# Substitutions in a minibinder for a DUF309 protein

The target is a DUF309 domain-containing protein from Paenibacillus.

Target sequence: MEYKYPAAYEAYLYEFHATRDYFECHELLEEYWKEQSEDSRNDTWVGLIQLAVSSYHHRRSNFRGALLMMRQAENRLTAERLDDLGLDGEAVRELIVQRIAHLESRQPFTDLNFPIIDEALQARGMQRAEQEGHSWGEPSREADELIHRHTLRDRSEVIAARAEAAARRRAGQQPPSPSSAQ

Starting binder: EEEEEEEELISDAFTYVLFSPNIPEERYELFMRYFQGPSEEDRERVRQYARYLLENDPEFREFRRRRRR

The predicted pose of the binder on its target:
């Protein structure tokens, strides 16, 4: 069966590449990870959580917190573990190494994009992004609800803002066509 | 129930620590052990710290309030 990935992991990839909601990335995988007691992939899930948390901190210019998390992610995310998740493991590790160097030199944040080599996995993520009014790989927005998500007074505000933004995108776009046959 | 409320407190404390500007590394590692198969000692340490934050950290209380609780 080619659907060997947990739903939480696919949701993580969608949020990571489409919404850039790194806090939500953490929530999705943490909930899944906590439900497991002895999963052989526990280190991999933790590593992906740490990578998302690093990105969250980096975007807020918290270089110390971002570096701490990314170094721990590097220790957990081996090429083999990443390959098992349909990613180009060596390419992802190079991105992590480069990001650590950028954090050490306090370079401004830029969003990461995982090279996904499982074509079906990538297609499902991109399709979800289109359905929700996002472009796969779009850069982070300067939206307060994403940057300061953990400090917002009421999560309903975040949920409503995301729904409104998605609705505006859909209203500005033609209804989606059936999947391309090309 | 009271155990469910305690788990929510512990989860909120973990998130608070993880997204803190100065991630307290020792506290973070304690939470990691708790979620990966806690001893009773680790469970009690996590409970004590989460209660400490609730009682003594106004920013943690505000954080929890904003999470719809």
């Amino acid at each position: 069966m080619e659907y060997k990935y947990p739903a939480a992991y696919e949701a993580y990839l969608y949020e990571f590449h489409a919404t850039r909601d790194y806090f939500e990335c953490h929530e999705l995988l943490e909930e899944y990870w906590k439900e497991q007691s002895e999963d052989s992939r526990n280190d991999t899930w933790v590593g992906l959580i740490q990578l998302a948390v690093s990105s969250y901190h980096h975007r807020r210019s918290n270089f110390r917190g971002a570096l701490l998390m990314m170094r721990q992610a590097e220790n957990r995310l081996t090429a083999e573990r990443l390959d098992d998740l349909g990613l180009d493991g060596e390419a992802v590790r190079e991105l992590i190494v480069q990001r650590i160097a950028h954090l050490e030199s306090r370079q401004p944040f830029t969003d990461l994009n995982f090279p996904i080599i499982d074509e079906a996995l990538q297609a499902r993520g991109m399709q979800r992004a289109e359905q929700e009014g996002h472009s796969w790989g779009e850069p982070s927005r300067e939206a307060d609800e994403l940057i300061h998500r953990h400090t917002l007074r009421d999560r309903s505000e975040v949920i409503a803002a995301r729904a409104e933004a998605a609705a505006r995108r859909r209203a500005g776009q033609q209804p989606p066509s059936p999947s391309s046959a090309q | 129930e009271e155990e469910e409320e305690e788990e929510e407190l512990i989860s909120d404390a973990f998130t608070y620590v993880l997204f803190s500007p100065n991630i307290p590394e020792e506290r973070y590692e304690l939470f990691m052990r708790y979620f990966q198969g806690p001893s009773e000692e680790d469970r009690e340490r996590v409970r004590q710290y989460a209660r400490y934050l609730l009682e003594n950290d106004p920013e943690f209380r505000e954080f929890r309030r904003r999470r719809r609780r």

All structures and outcomes here come from computed predictions, not from measurements.

## Step 1: Leu18Ala

Q: What does Leu18Ala do in the binder's first helix?

A: Predicted binding is improved, and this becomes the baseline. Alanine gives up leucine's packing against target His26, Val53 and Met69 but keeps the backbone hydrogen bond to His57. Binder Phe14 gains target Trp33, while binder Ile23 loses its backbone bond to target Arg64. A smaller side chain may let the helix settle more comfortably.

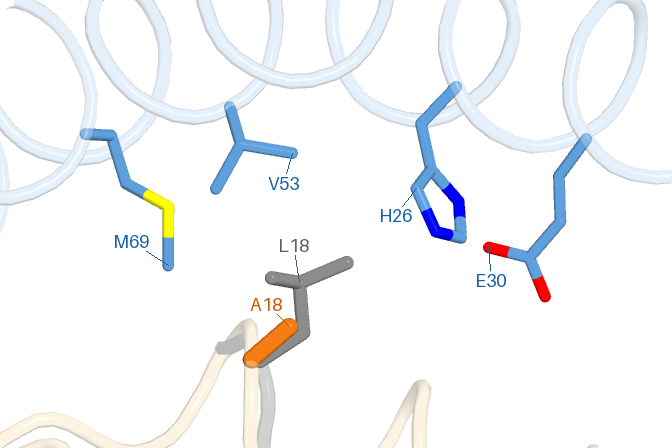
Leu18Ala, with the old side chain gray, the new one orange, and target His26, Glu30, Val53 and Met69 blue. In every panel, a dashed line is a polar contact in that particular model; some don't hold up in repeat predictions, and the text doesn't count them.

## Step 2: Ile23Leu and Glu29Asn

Q: How does Ile23Leu, in a loop, fare with Glu29Asn in the second helix?

A: Predicted binding is essentially unchanged, so the baseline stays. Leucine covers the same target residues, His57, Gly65, Leu68 and Met69, and asparagine preserves the hydrogen bond to target Gln72. The loop gains backbone bonding to target Arg64, but binder Phe14 leaves target Trp33.

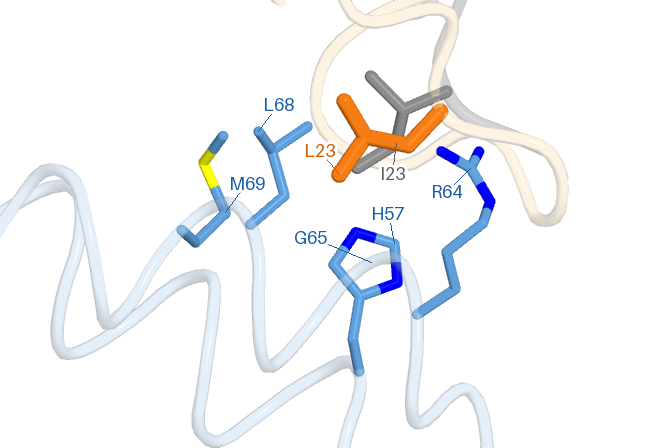
Ile23Leu beside target His57, Arg64, Gly65, Leu68 and Met69.

## Step 3: Glu25Arg and Glu29Gln

Q: What follows from Glu25Arg and Glu29Gln in the second helix?

A: Computed binding goes down sharply, and both are discarded. Binder Glu25 originally rests on target Leu68, and Glu29 bonds to target Gln72. The variant cannot be placed reliably, so contacts cannot show whether the more positive charge is responsible.

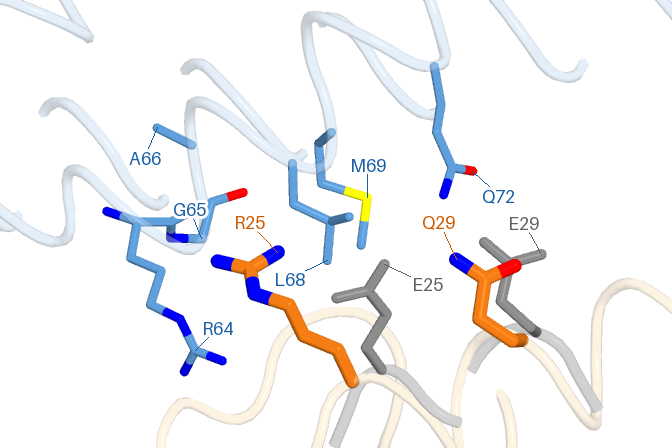
Glu25Arg and Glu29Gln overlaid on the earlier pose, near target Arg64, Leu68 and Gln72.

## Step 4: Tyr28Phe and Arg66Tyr

Q: What happens with Tyr28Phe in the second helix and Arg66Tyr in the fourth?

A: The pair ranks far lower and is dropped. Phenylalanine still meets target Met69 but lacks the hydroxyl that bonds to Gln50. Binder Tyr66 retains target Arg153 and loses Leu152. The missing hydrogen bond is a plausible cause, though neither substitution is isolated.

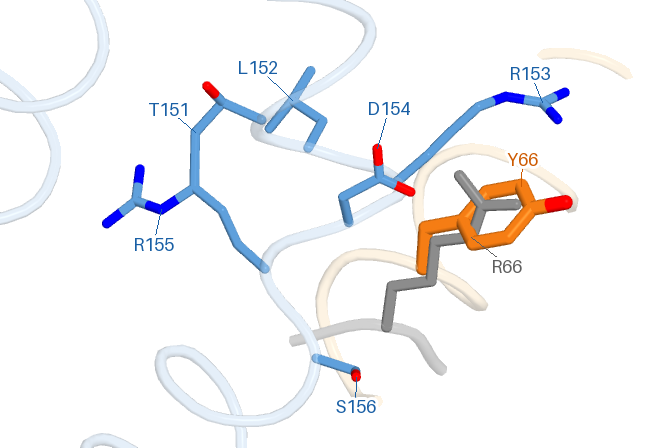
Arg66Tyr with target Thr151 through Ser156.

## Step 5: Ala18Tyr and Arg66Ser

Q: How does Ala18Tyr with Arg66Ser compare with the baseline?

A: Predicted binding is greatly reduced, and the baseline holds. Tyrosine adds packing against target His26, Ile49, Val53 and Met69, but the binder moves and its Glu29 loses target Gln72. Serine gives up target Leu152 and Arg153. Crowding by the ring, the loss of arginine, or both may be responsible.

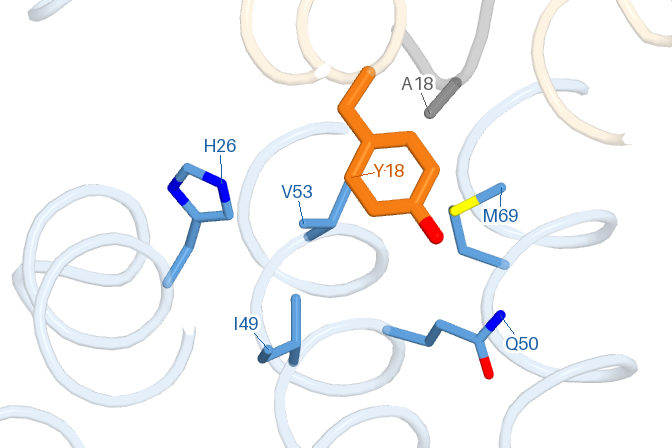
Ala18Tyr among target His26, Ile49, Gln50, Val53 and Met69.

## Step 6: Glu29Asn and Arg69Gln

Q: What if Glu29Asn accompanies Arg69Gln at the binder's C-terminus?

A: Computed binding goes up, and both join the baseline. Asparagine bonds to target Gln72 as glutamate does, and binder position 69 has no lasting target contact either way. Both substitutions remove a charge, but the contacts do not explain the gain.

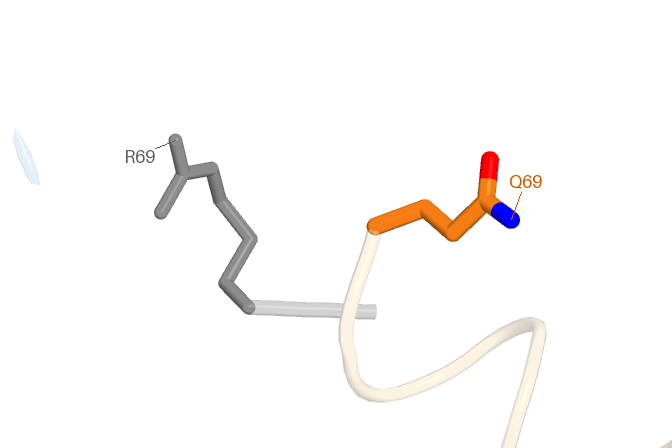
Arg69Gln, with the old binder overlaid on the new pose and no target residue close enough to draw.

## Step 7: Phe14Tyr and Arg66Lys

Q: Where does Phe14Tyr, in the first helix, rank when paired with Arg66Lys?

A: It ranks about level, and neither is kept. Tyrosine stays on target Glu30 and trades Trp33 for a hydrogen bond to His26. Lysine only grazes target Thr151, whereas the baseline's arginine lies against target Arg155. The gains and losses may cancel.

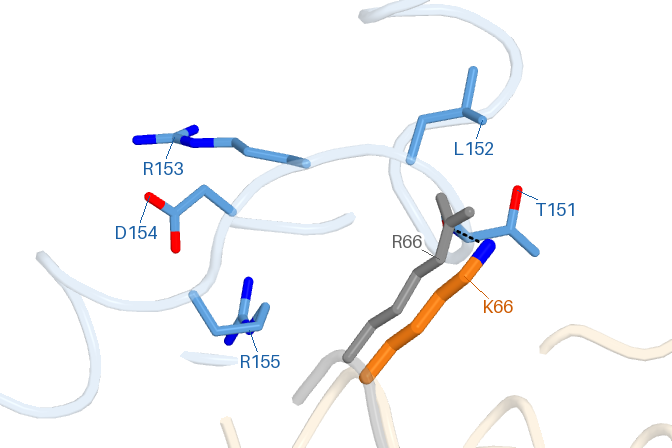
Arg66Lys with target Thr151 through Arg155.

## Step 8: Phe14Tyr

Q: What does Phe14Tyr do alone?

A: Predicted binding is about unchanged, so phenylalanine stays. Tyrosine again bonds to target His26 and leaves Trp33. Binder Ser11 gains a hydrogen bond to target Glu30, while binder Met32 loses target Val46. Polar contacts seem to replace packing without net benefit.

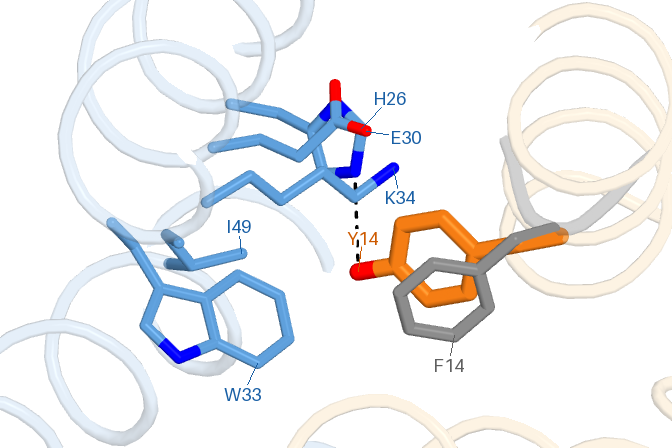
Phe14Tyr near target His26, Glu30 and Trp33.

## Step 9: Glu7Arg and Met32Leu

Q: What comes of Glu7Arg in the first helix and Met32Leu in the second?

A: The pair is predicted to boost binding and enters the baseline. Arginine brushes target Lys34, where glutamate has no stable contact. Methionine's packing on target Val46 gives way to leucine's light contacts with Trp33, Val46, Gln50, Gln72 and Arg76. Altered charge or a less flexible hydrophobic side chain could help, but such faint contacts settle neither.

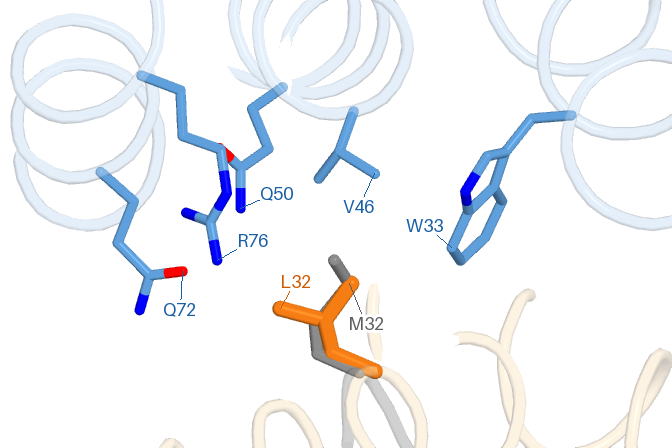
Met32Leu, with the old binder overlaid on the new pose, near target Trp33, Val46, Gln50, Gln72 and Arg76.

## Step 10: Pro21Glu and Asn22Asp

Q: How do Pro21Glu and Asn22Asp fare in the loop after the first helix?

A: They are predicted to diminish binding and are dropped. Glutamate keeps the backbone bond to target Asn62 and adds a salt bridge to Arg60. Aspartate, replacing an unengaged asparagine, pairs with target Arg64. These gains do not explain the decline, though neighboring acids might strain the loop.

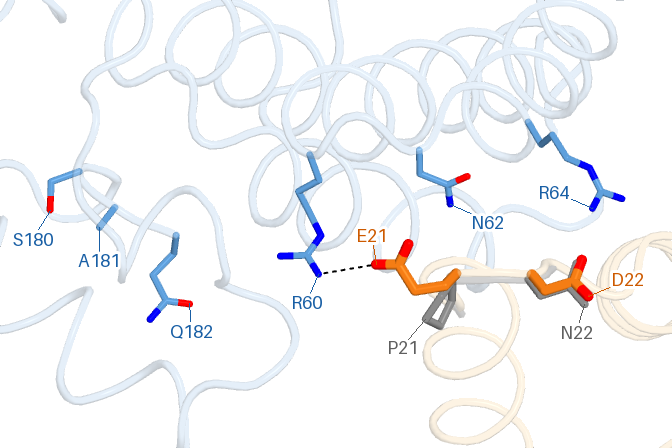
Pro21Glu and Asn22Asp near target Arg60, Asn62 and Arg64.

## Step 11: Asn22Asp and Phe31Leu

Q: What about Asn22Asp with Phe31Leu in the second helix?

A: Computed binding holds roughly steady, and the baseline remains. Aspartate again bridges to target Arg64, while binder position 31 has no persistent target partner. The pose shifts, settling binder Leu32 against target Trp33 and Val46, without evident advantage.

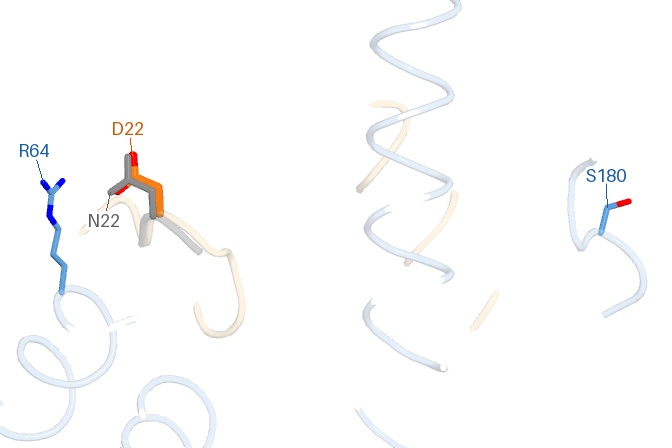
Asn22Asp with target Arg64 and Ser180.

## Step 12: Phe14Tyr and Gly37Asn

Q: What results from Phe14Tyr plus the loop substitution Gly37Asn?

A: The design ranks about the same and is set aside. Although the binder moves, tyrosine lies against target Glu30 and Trp33 as phenylalanine does, suggesting either ring serves. Binder position 37 remains unengaged.

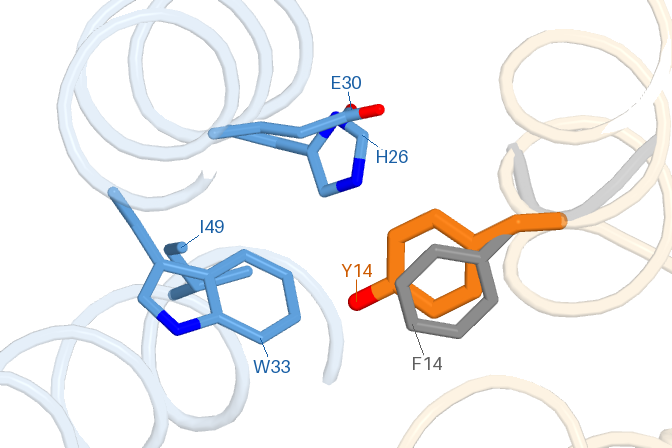
Phe14Tyr, with the old binder overlaid on the new pose, near target His26, Glu30 and Trp33.

## Step 13: Gln36Met

Q: What is the effect of Gln36Met in the second helix?

A: Predicted binding is nearly unchanged, so glutamine stays. In a shifted pose, the more hydrophobic methionine keeps target Trp33 and adds Asp43 and Val46. The wider contact apparently adds little.

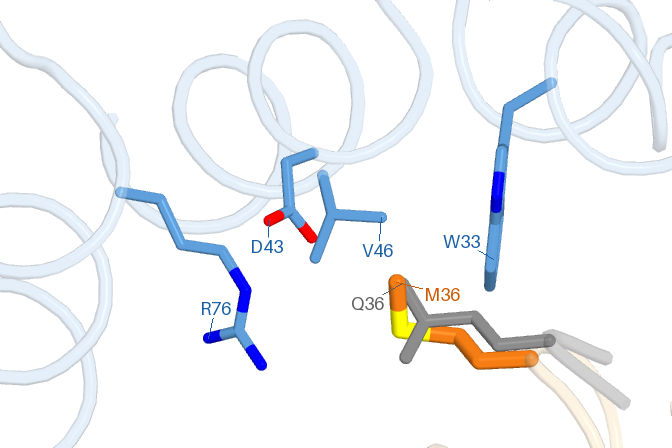
Gln36Met beside target Trp33, Asp43, Val46 and Arg76.

## Step 14: Ser20Lys and Tyr28Thr

Q: How does the loop substitution Ser20Lys fare with Tyr28Thr?

A: The pair ranks far worse and is discarded. In the baseline, serine skims target His57 and Asn62, while tyrosine bonds to target Gln50 and leans on Met69. The variant has no dependable pose. Threonine is probably too short to replace tyrosine, but lysine's bulk and charge could also matter.

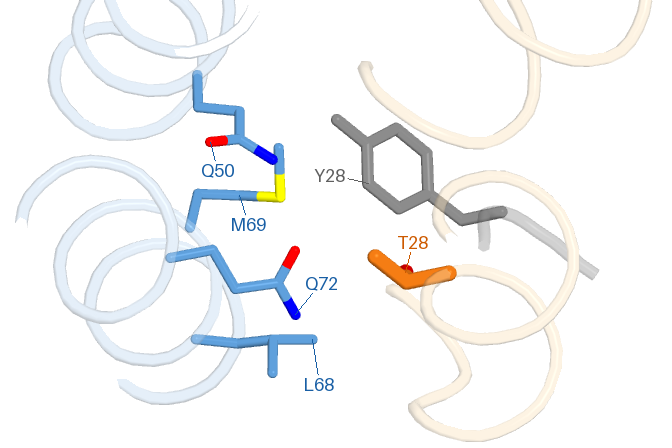
Tyr28Thr with target Gln50, Leu68, Met69 and Gln72.

## Step 15: Pro21Glu

Q: What does Pro21Glu do by itself?

A: Computed binding stays about level, and proline is retained. The pose shifts, and glutamate adds packing on target Asn62 to the existing backbone bond. Removing proline alone therefore seems insufficient to explain step 10.

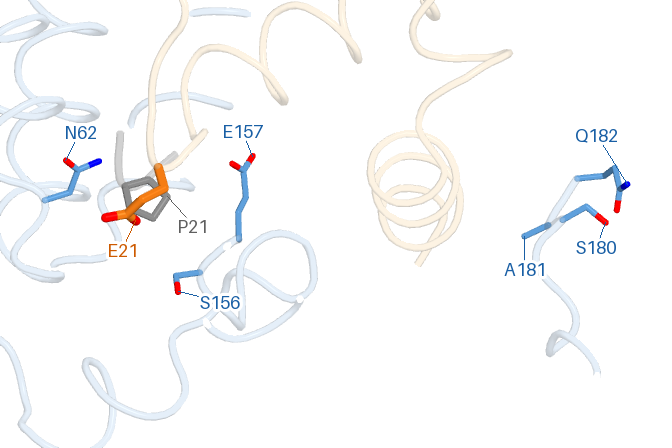
Pro21Glu near target Asn62, Ser156 and Glu157.

## Step 16: Glu44Arg

Q: How does Glu44Arg, a charge reversal in the third helix, rank?

A: It roughly ties with the baseline and is not adopted. Neither side chain holds a target contact, which probably explains the tolerance.

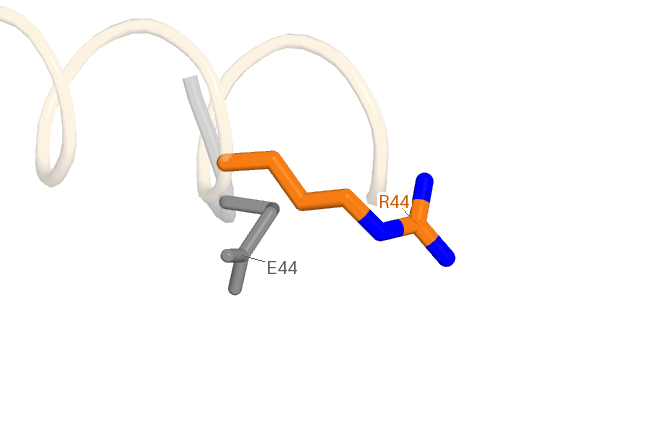
Glu44Arg, with no target residue close enough to draw.

## Step 17: Pro21Glu and Arg47Glu

Q: What happens when Pro21Glu joins Arg47Glu in the third helix?

A: Predicted binding is effectively unchanged, and the baseline stands. In a shifted pose, binder Glu21 keeps the backbone bond to target Asn62 and gains a salt bridge to Arg60, while binder position 47 stays unengaged. The bridge may only repay the cost of removing water from its charges.

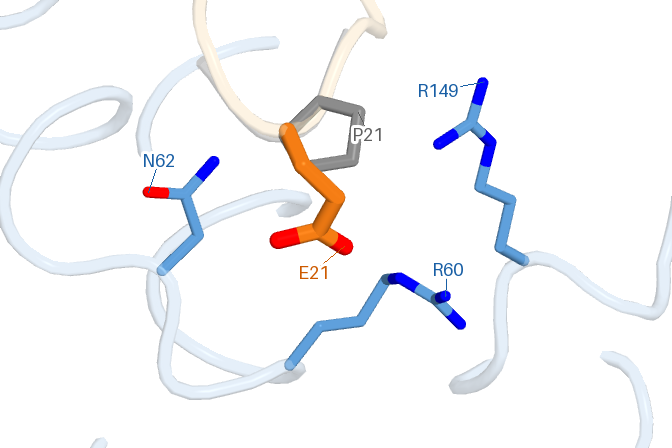
Pro21Glu, with the old binder overlaid on the new pose, near target Arg60, Asn62 and Arg149.

## The final design and what the predictions favor

The best design, from step 9, ranks far higher than the start and has a confidently predicted interface. It carries Glu7Arg, Leu18Ala, Glu29Asn, Met32Leu and Arg69Gln.

Final binder: EEEEEERELISDAFTYVAFSPNIPEERYNLFLRYFQGPSEEDRERVRQYARYLLENDPEFREFRRRRRQ

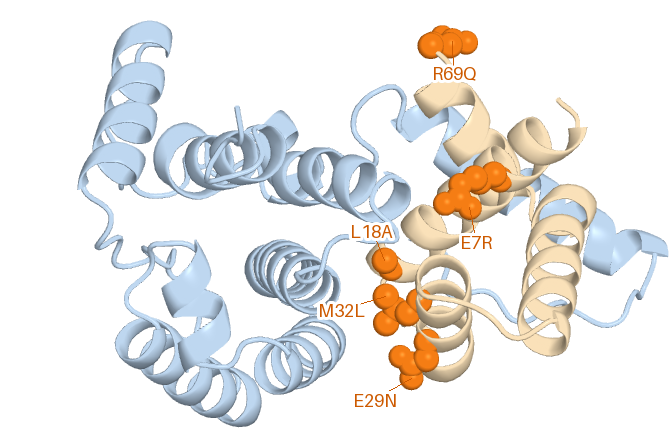
The final complex, with the target pale blue, the binder pale orange and the substituted side chains as orange spheres.

The predictions favor a largely aromatic, hydrophobic binder face. Phenylalanine or tyrosine suits position 14, against target Glu30, and isoleucine or leucine suits 23, against target Leu68 and Met69. Binder Phe19 meets target Phe23, His26, Val53 and Tyr56, and binder Phe35 meets target Trp33 and Lys34, though neither is varied.

They also favor a small alanine at binder position 18, whose backbone bonds to target His57, and tyrosine at 28, reaching target Gln50. Binder Asn29, bonded to target Gln72, is favored together with Gln69, as is Leu32 with Arg7.

Changes to avoid, judging from paired substitutions, are a bulky ring at 18, replacing Tyr28, Glu25Arg with Glu29Gln, and acids at both 21 and 22. Extra salt bridges to target Arg60 or Arg64 bring no predicted gain.